Side-chain changes in a minibinder for shikimate kinase

The target is shikimate kinase from Thermoanaerobacteraceae.

Target sequence: MKNIVLTGFMATGKTTVGKKVATNMSFGFIDTDKMIEKMANMTVSDIFEKYGEDYFRRLEKAAVIKAARLKNFVIATGGGVVLNPSNIVQLRKNGVVICFVARPEIILRNIGKNKDRPLLMVDNPEEKIRQLLKEREPFYRFADYTIDVSDMTIDEVAEEVIKAYIRLKKG

Starting binder sequence: MSHEEKQVRVLQAFADALATKPEFAGNLDAQEEYLEATLWLAEYYGEREKGKFSPKVFRMHRAIVARVKRLLREVRRAKQ

Nothing here has been tested at the bench, and all structures and effects on binding are computed predictions.

1. What does R48V, in the binder's second helix, do? Prediction: The mutation is expected to diminish binding. In the starting design, Arg48 donates a hydrogen bond to the backbone of the target's Arg141. Valine is much shorter and has no side-chain donor, so it cannot supply that bond. The variant cannot be placed reliably on the target, which leaves its contacts unknown. The starting design remains the parent, the sequence on which the next variant is built.

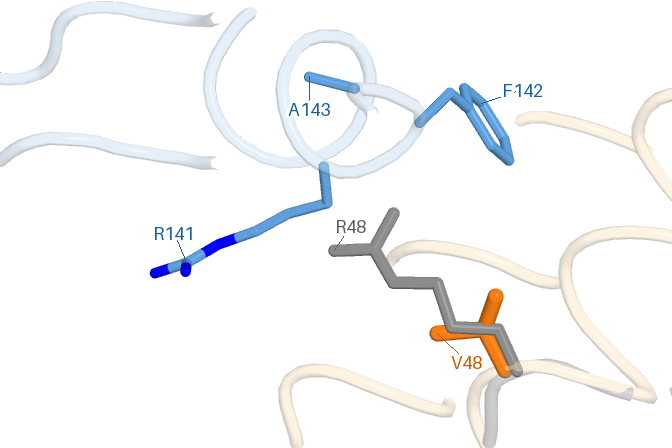
R48V near target Arg141, Phe142 and Ala143, with the variant overlaid on the parent's pose, the old side chain in gray, the new one in orange and the target's residues in blue. Only one of the repeated predictions is pictured each time, with dashes for its possible hydrogen bonds; some don't hold up in repeat predictions, and the text doesn't count them.

2. How does Y34H, earlier in the same helix, fare? Prediction: A large boost in binding is expected. The binder's Tyr34 rests against the target's Pro85, and His34 does too, while the binder's His3 loses its hydrogen bond to target Arg141. These contacts do not explain the gain, though a smaller ring with polar nitrogens may sit more comfortably beside the proline. This variant becomes the parent.

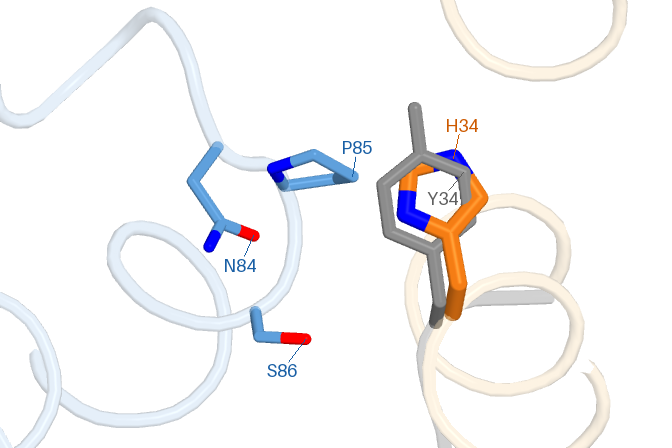
Y34H beside target Asn84, Pro85 and Ser86.

3. What if H34L puts an aliphatic side chain there? Prediction: Leucine is expected to diminish binding sharply. The parent's His34 lies against target Pro85, but no dependable bound arrangement emerges for Leu34. Leucine is branched and nonpolar where histidine is flat and polar, so hydrophobicity alone does not seem to satisfy this site. His34 stays.

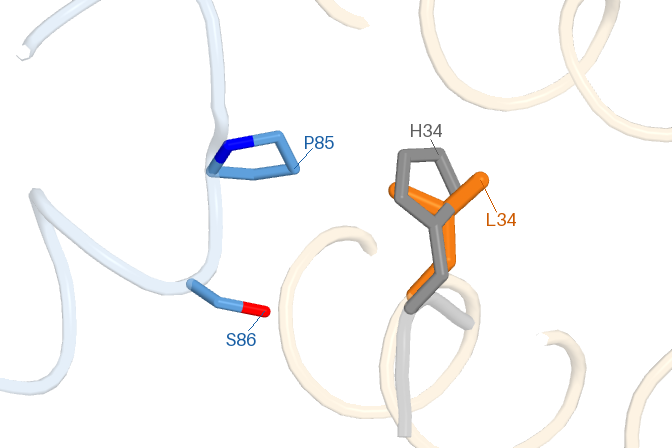
H34L overlaid on the parent's pose, next to target Pro85 and Ser86.

4. How does the second helix take A37N? Prediction: This variant is modelled to have greatly diminished binding. The binder's Ala37 nestles against Pro85, Ser86 and Val89 on a target helix, and Asn37 touches the same residues. Around it, the binder's Leu41 loses contact with target Phe142 and its Gln7 with target Pro138, while its Arg48 moves near the target's Arg92, another positive charge. New contacts, from binder Phe14 to target Ile88 and from binder Tyr45 to the backbone of target Phe142, do not compensate. The larger side chain probably crowds a close fit, and the parent keeps Ala37.

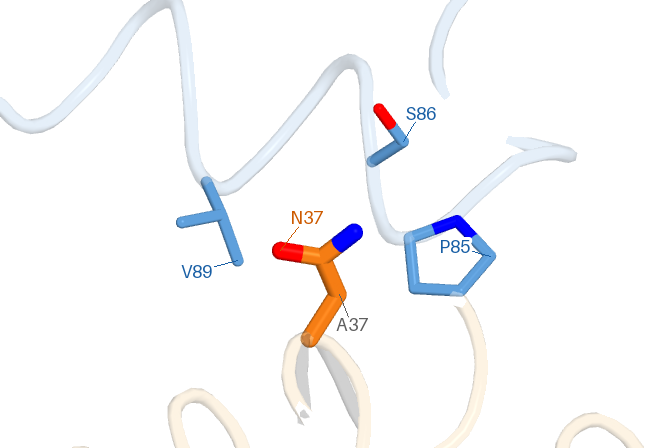
A37N against target Pro85, Ser86 and Val89.

5. What comes of H3P, near the start of the first helix? Prediction: Binding is expected to stay about the same. The parent's His3 only grazes target Glu137 and Arg141, and Pro3 makes no lasting contact. The binder's Gln7 also slips off target Pro138, and its Phe14 off target Leu83, at no clear cost. Position 3 appears peripheral, and proline is often tolerated in a helix's first turn. The mutation is not carried forward.

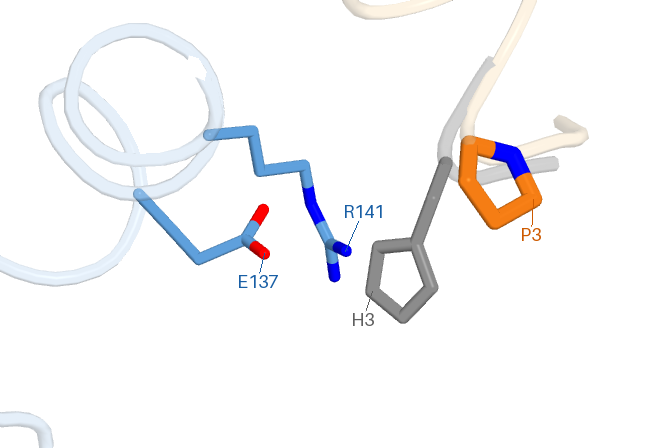
H3P near target Glu137 and Arg141.

6. What is the effect of leucine in place of arginine, R48L? Prediction: The swap is expected to diminish binding strongly. In this parent, Arg48 hydrogen-bonds to the target backbone at Arg141 and Ala143. Leu48 finds no stable partner, and the bond from binder Gln7 to the backbone of target Arg141 goes too. Leucine suits a helix but has nothing to offer carbonyl oxygens, which probably accounts for the loss. Arg48 is retained.

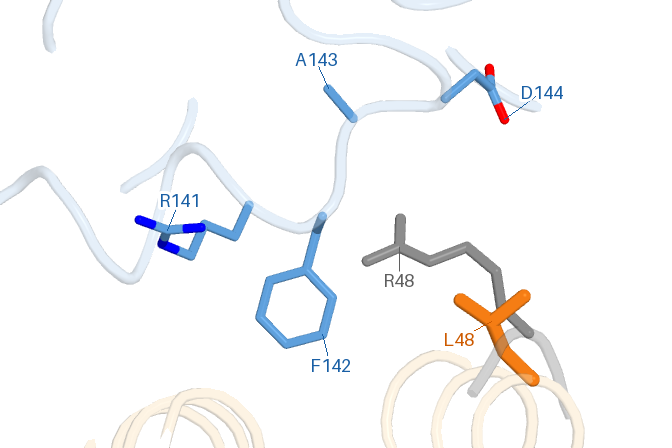
R48L alongside target Arg141, Phe142, Ala143 and Asp144.

7. What happens when A37W introduces an aromatic ring? Prediction: Modelled binding is greatly diminished. The methyl group of binder Ala37 meets target Pro85, Ser86 and Val89, whereas the tryptophan variant has no trustworthy placement. An indole offers plenty of surface to bury, but there is probably no room for it where the two helices approach. The parent is unchanged.

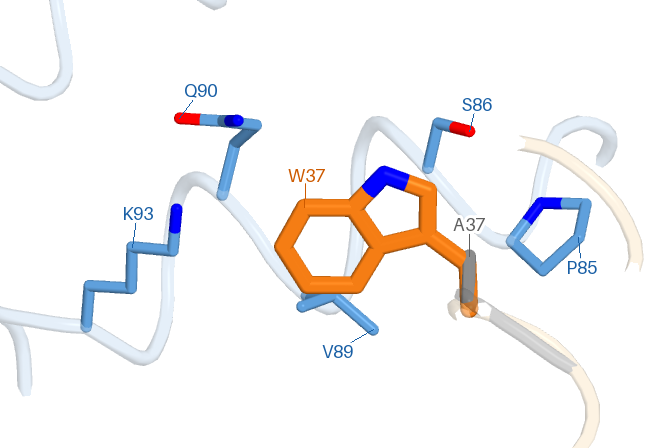
A37W overlaid on the parent's pose, with target Pro85, Ser86, Val89, Gln90 and Lys93.

8. And what of a smaller step in size, A37V? Prediction: Valine, too, is expected to diminish binding severely. The way this variant sits on target Pro85, Ser86 and Val89, alanine's partners, is uncertain. Valine is only modestly larger, but it branches right next to the backbone and favors helices less. The result suggests very little spare room, and the binder keeps Ala37.

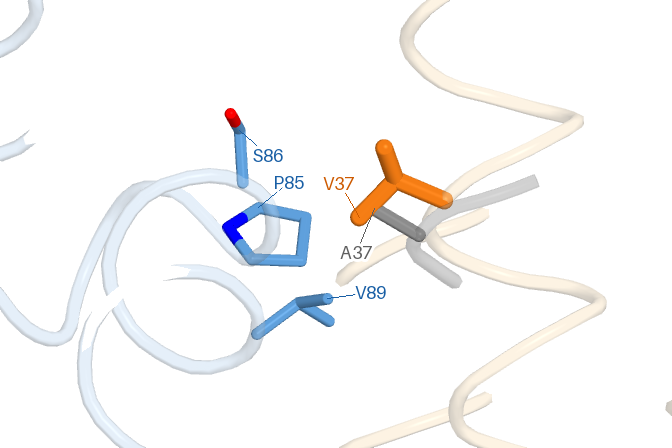
A37V facing target Pro85, Ser86 and Val89.

9. How does Q7V, in the first helix, change things? Prediction: The mutation is expected to boost binding. The binder's Gln7 lies against target Pro138 and Arg141 and hydrogen-bonds to the latter's backbone. Val7 gives up that bond, keeps both neighbors and adds the target's Phe142. A compact nonpolar group seems to match this patch of proline ring, arginine stem and phenyl ring well enough to outweigh the lost bond. Val7 joins His34 in the new parent.

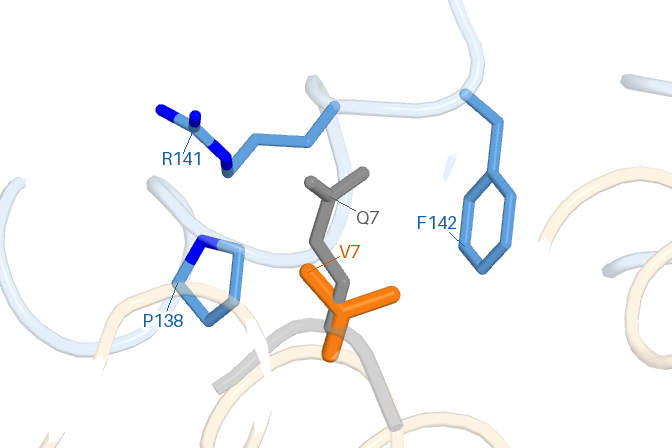
Q7V among target Pro138, Arg141 and Phe142.

10. What does a short amide do at that position, in V7N? Prediction: Asparagine is expected to diminish binding by a wide margin. Where the binder's Val7 touches target Pro138, Arg141 and Phe142, Asn7 reaches only Phe142. The binder's Lys6 leaves target Pro138 and sits near the like charge of Arg141, and its Ala37 loses target Val89. A polar group likely suits this largely nonpolar patch poorly, especially without the backbone bond that glutamine makes. Val7 remains.

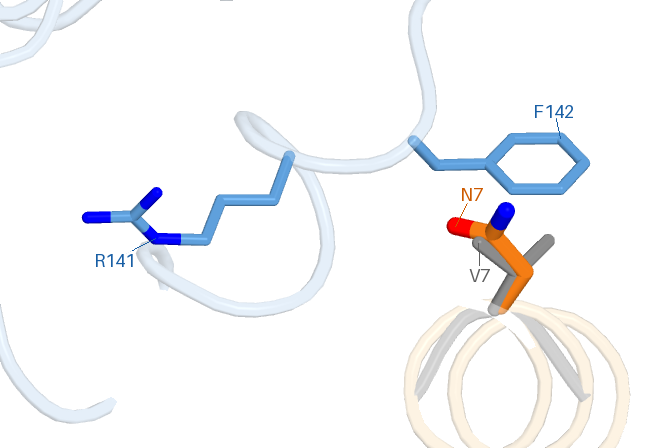
V7N beside target Arg141 and Phe142, with the parent overlaid on the variant's pose.

11. What follows from enlarging a ring on the second helix with Y44W? Prediction: No real change in binding is expected. The binder's Tyr44 leans on target Arg92. Trp44 keeps that contact and extends to target Phe142, which the binder's Phe14 now also touches. Either aromatic face seems adequate against the arginine, and added contacts need not mean a better design. The parent keeps Tyr44.

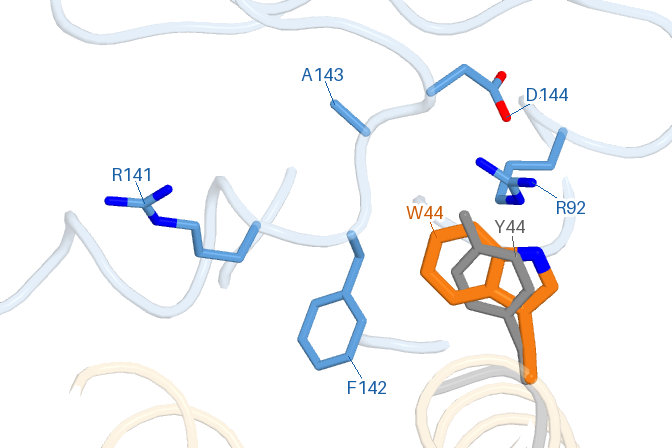
Y44W with target Arg92 and the stretch from Arg141 to Asp144.

12. How does one extra carbon, from V7I, play out? Prediction: Isoleucine is expected to diminish binding. The binder's Ile7 holds on to target Phe142 but loses valine's contacts with Pro138 and Arg141. The binder's Lys6 gains a salt bridge to target Glu137, though it also presses against the positively charged Arg141. Farther off, binder Trp40 loses target Arg92, and binder Arg48 loses its bond to the backbone of target Arg141. With the chemistry so similar, the added bulk is the likely cause, and Val7 is kept.

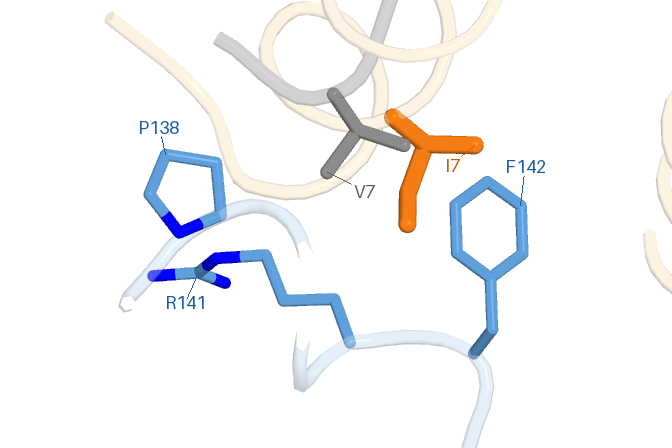
V7I next to target Pro138, Arg141 and Phe142.

13. What about a neutral hydrogen-bond donor, as in R48N? Prediction: Binding is computed to diminish steeply. The binder's Arg48 bonds to the target backbone at Arg141 and Ala143, while Asn48 has no persistent contact. Binder Val10 also parts from target Phe142. Asparagine can donate hydrogen bonds, so what it lacks is probably arginine's reach, and perhaps its charge. The parent stands.

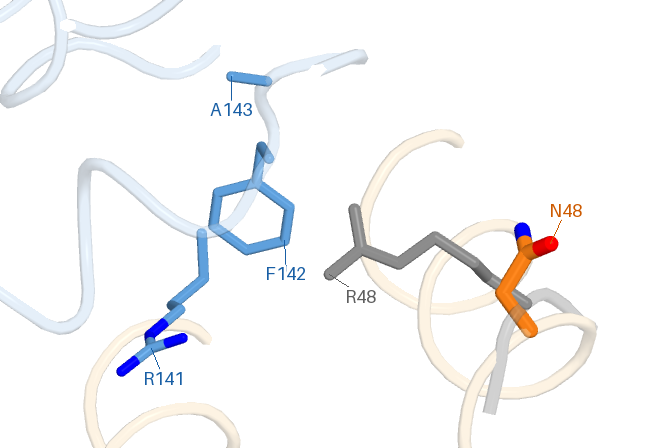
R48N near target Arg141, Phe142 and Ala143.

14. How does the first helix respond to V10I? Prediction: This mutation is expected to diminish binding greatly. The binder's Val10 fits against target Pro138, Phe139 and Phe142. Ile10 keeps the first two but, despite being larger, loses Phe142. The longer branch may not settle into the same hollow, although this modest contact change does not fully explain so large an effect. Val10 stays in place.

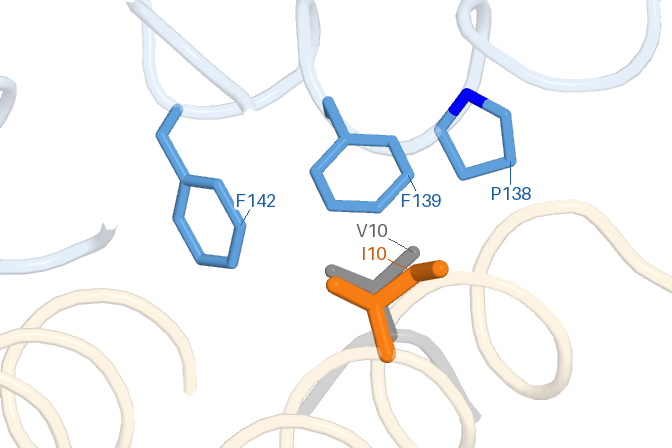
V10I against target Pro138, Phe139 and Phe142.

15. Where does A37L leave the design? Prediction: Much diminished binding is expected. Alanine's fit against target Pro85, Ser86 and Val89 gives way to a complex that cannot be modelled with confidence. Leucine is both nonpolar and a good helix former, so size is the simplest explanation it shares with asparagine, tryptophan and valine. The binder retains Ala37.

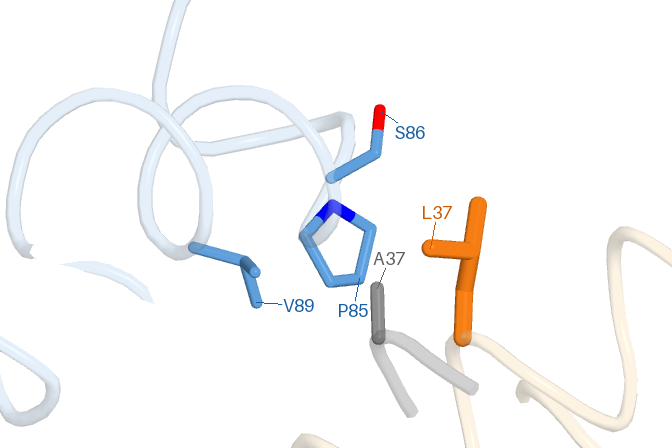
A37L beside target Pro85, Ser86 and Val89.

16. What does a larger ring on the first helix, F14W, bring? Prediction: Tryptophan is expected to boost binding. The binder's Phe14 contacts target Leu83, Pro85 and Phe139. Trp14 keeps them all, extends to target Ile88 and Phe142, and hydrogen-bonds to the backbone of Leu83. The indole appears to fill the hydrophobic space between target helices more completely, and its NH supplies a donor that phenylalanine lacks. This variant becomes the parent.

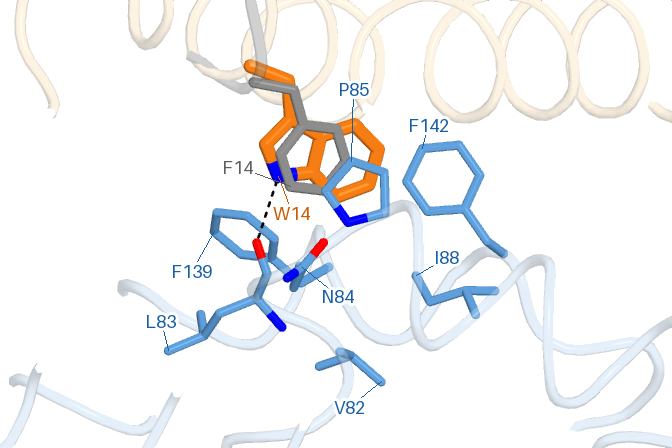
F14W among target Leu83, Pro85, Ile88, Phe139 and Phe142.

17. What results from a smaller ring on the second helix, W40H? Prediction: Modelled binding is essentially unchanged. The binder's Trp40 lies across target Val89 and Arg92. His40 still touches Val89 and meets Arg92 through a hydrogen bond instead. The polar contact may roughly offset the lost ring surface. With no clear advantage to histidine, the parent keeps Trp40.

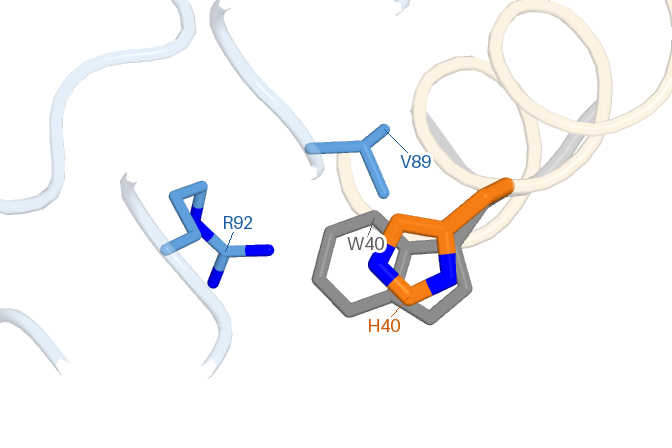
W40H next to target Val89 and Arg92.

18. What happens with glycine, in R48G? Prediction: Removing the side chain is expected to diminish binding heavily. The bonds from binder Arg48 to the target backbone at Arg141 and Ala143 disappear, and Gly48 makes no consistent contact. Glycine may also loosen the helix, but the feature it shares with valine, leucine and asparagine is the absence of a long hydrogen-bond donor. Arg48 is kept.

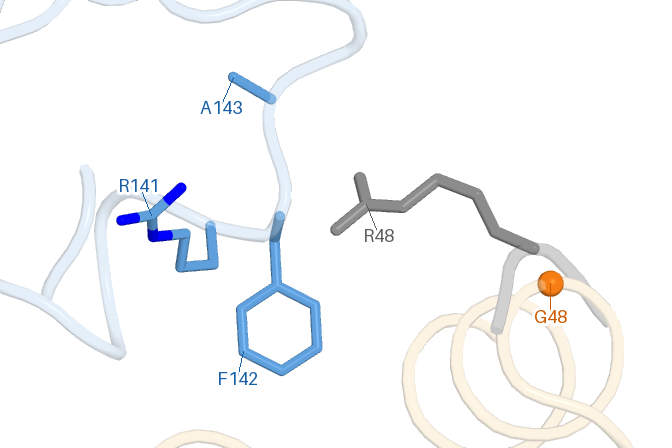
R48G alongside target Arg141, Phe142 and Ala143.

The best design of the series is variant 16, which carries Q7V+F14W+Y34H and is predicted to bind far better than the starting design.

Final binder sequence: MSHEEKVVRVLQAWADALATKPEFAGNLDAQEEHLEATLWLAEYYGEREKGKFSPKVFRMHRAIVARVKRLLREVRRAKQ

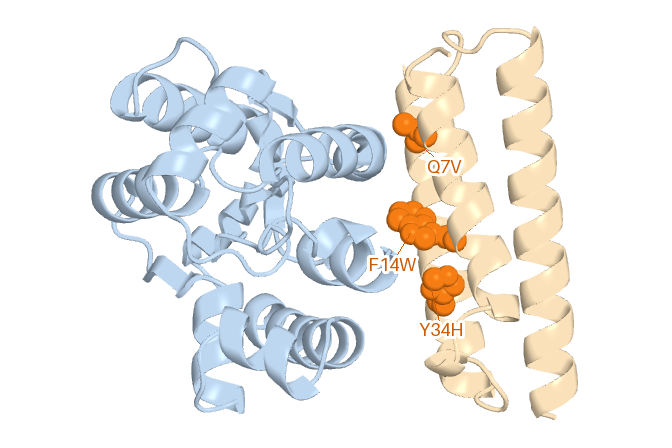
The whole final complex, with the target in pale blue, the binder in pale orange and the side chains from Q7V+F14W+Y34H as orange spheres.

For this target, the predictions favor a binder that covers a mostly hydrophobic surface with closely sized side chains. On the binder's first helix, Val7 and Val10 fit around target Pro138 and Phe142, while Trp14 spans from target Phe139 and Phe142 to Pro85 and Ile88 and bonds to the backbone of Leu83. The binder's Leu11, Leu41 and Tyr45 also gather on target Phe142, and its Glu33 pairs with target Lys61, though no variant probes these positions.

On the binder's second helix, the predictions favor histidine at 34 against target Pro85, a side chain as small as alanine at 37, and arginine at 48 to reach the target backbone at Arg141 and Ala143. Binder positions 40 and 44 each accept a different ring beside target Arg92, and position 3 tolerates proline. The changes to avoid are extra bulk at 37, isoleucine at 7 or 10, asparagine at 7, leucine at 34, and shorter, uncharged replacements for Arg48.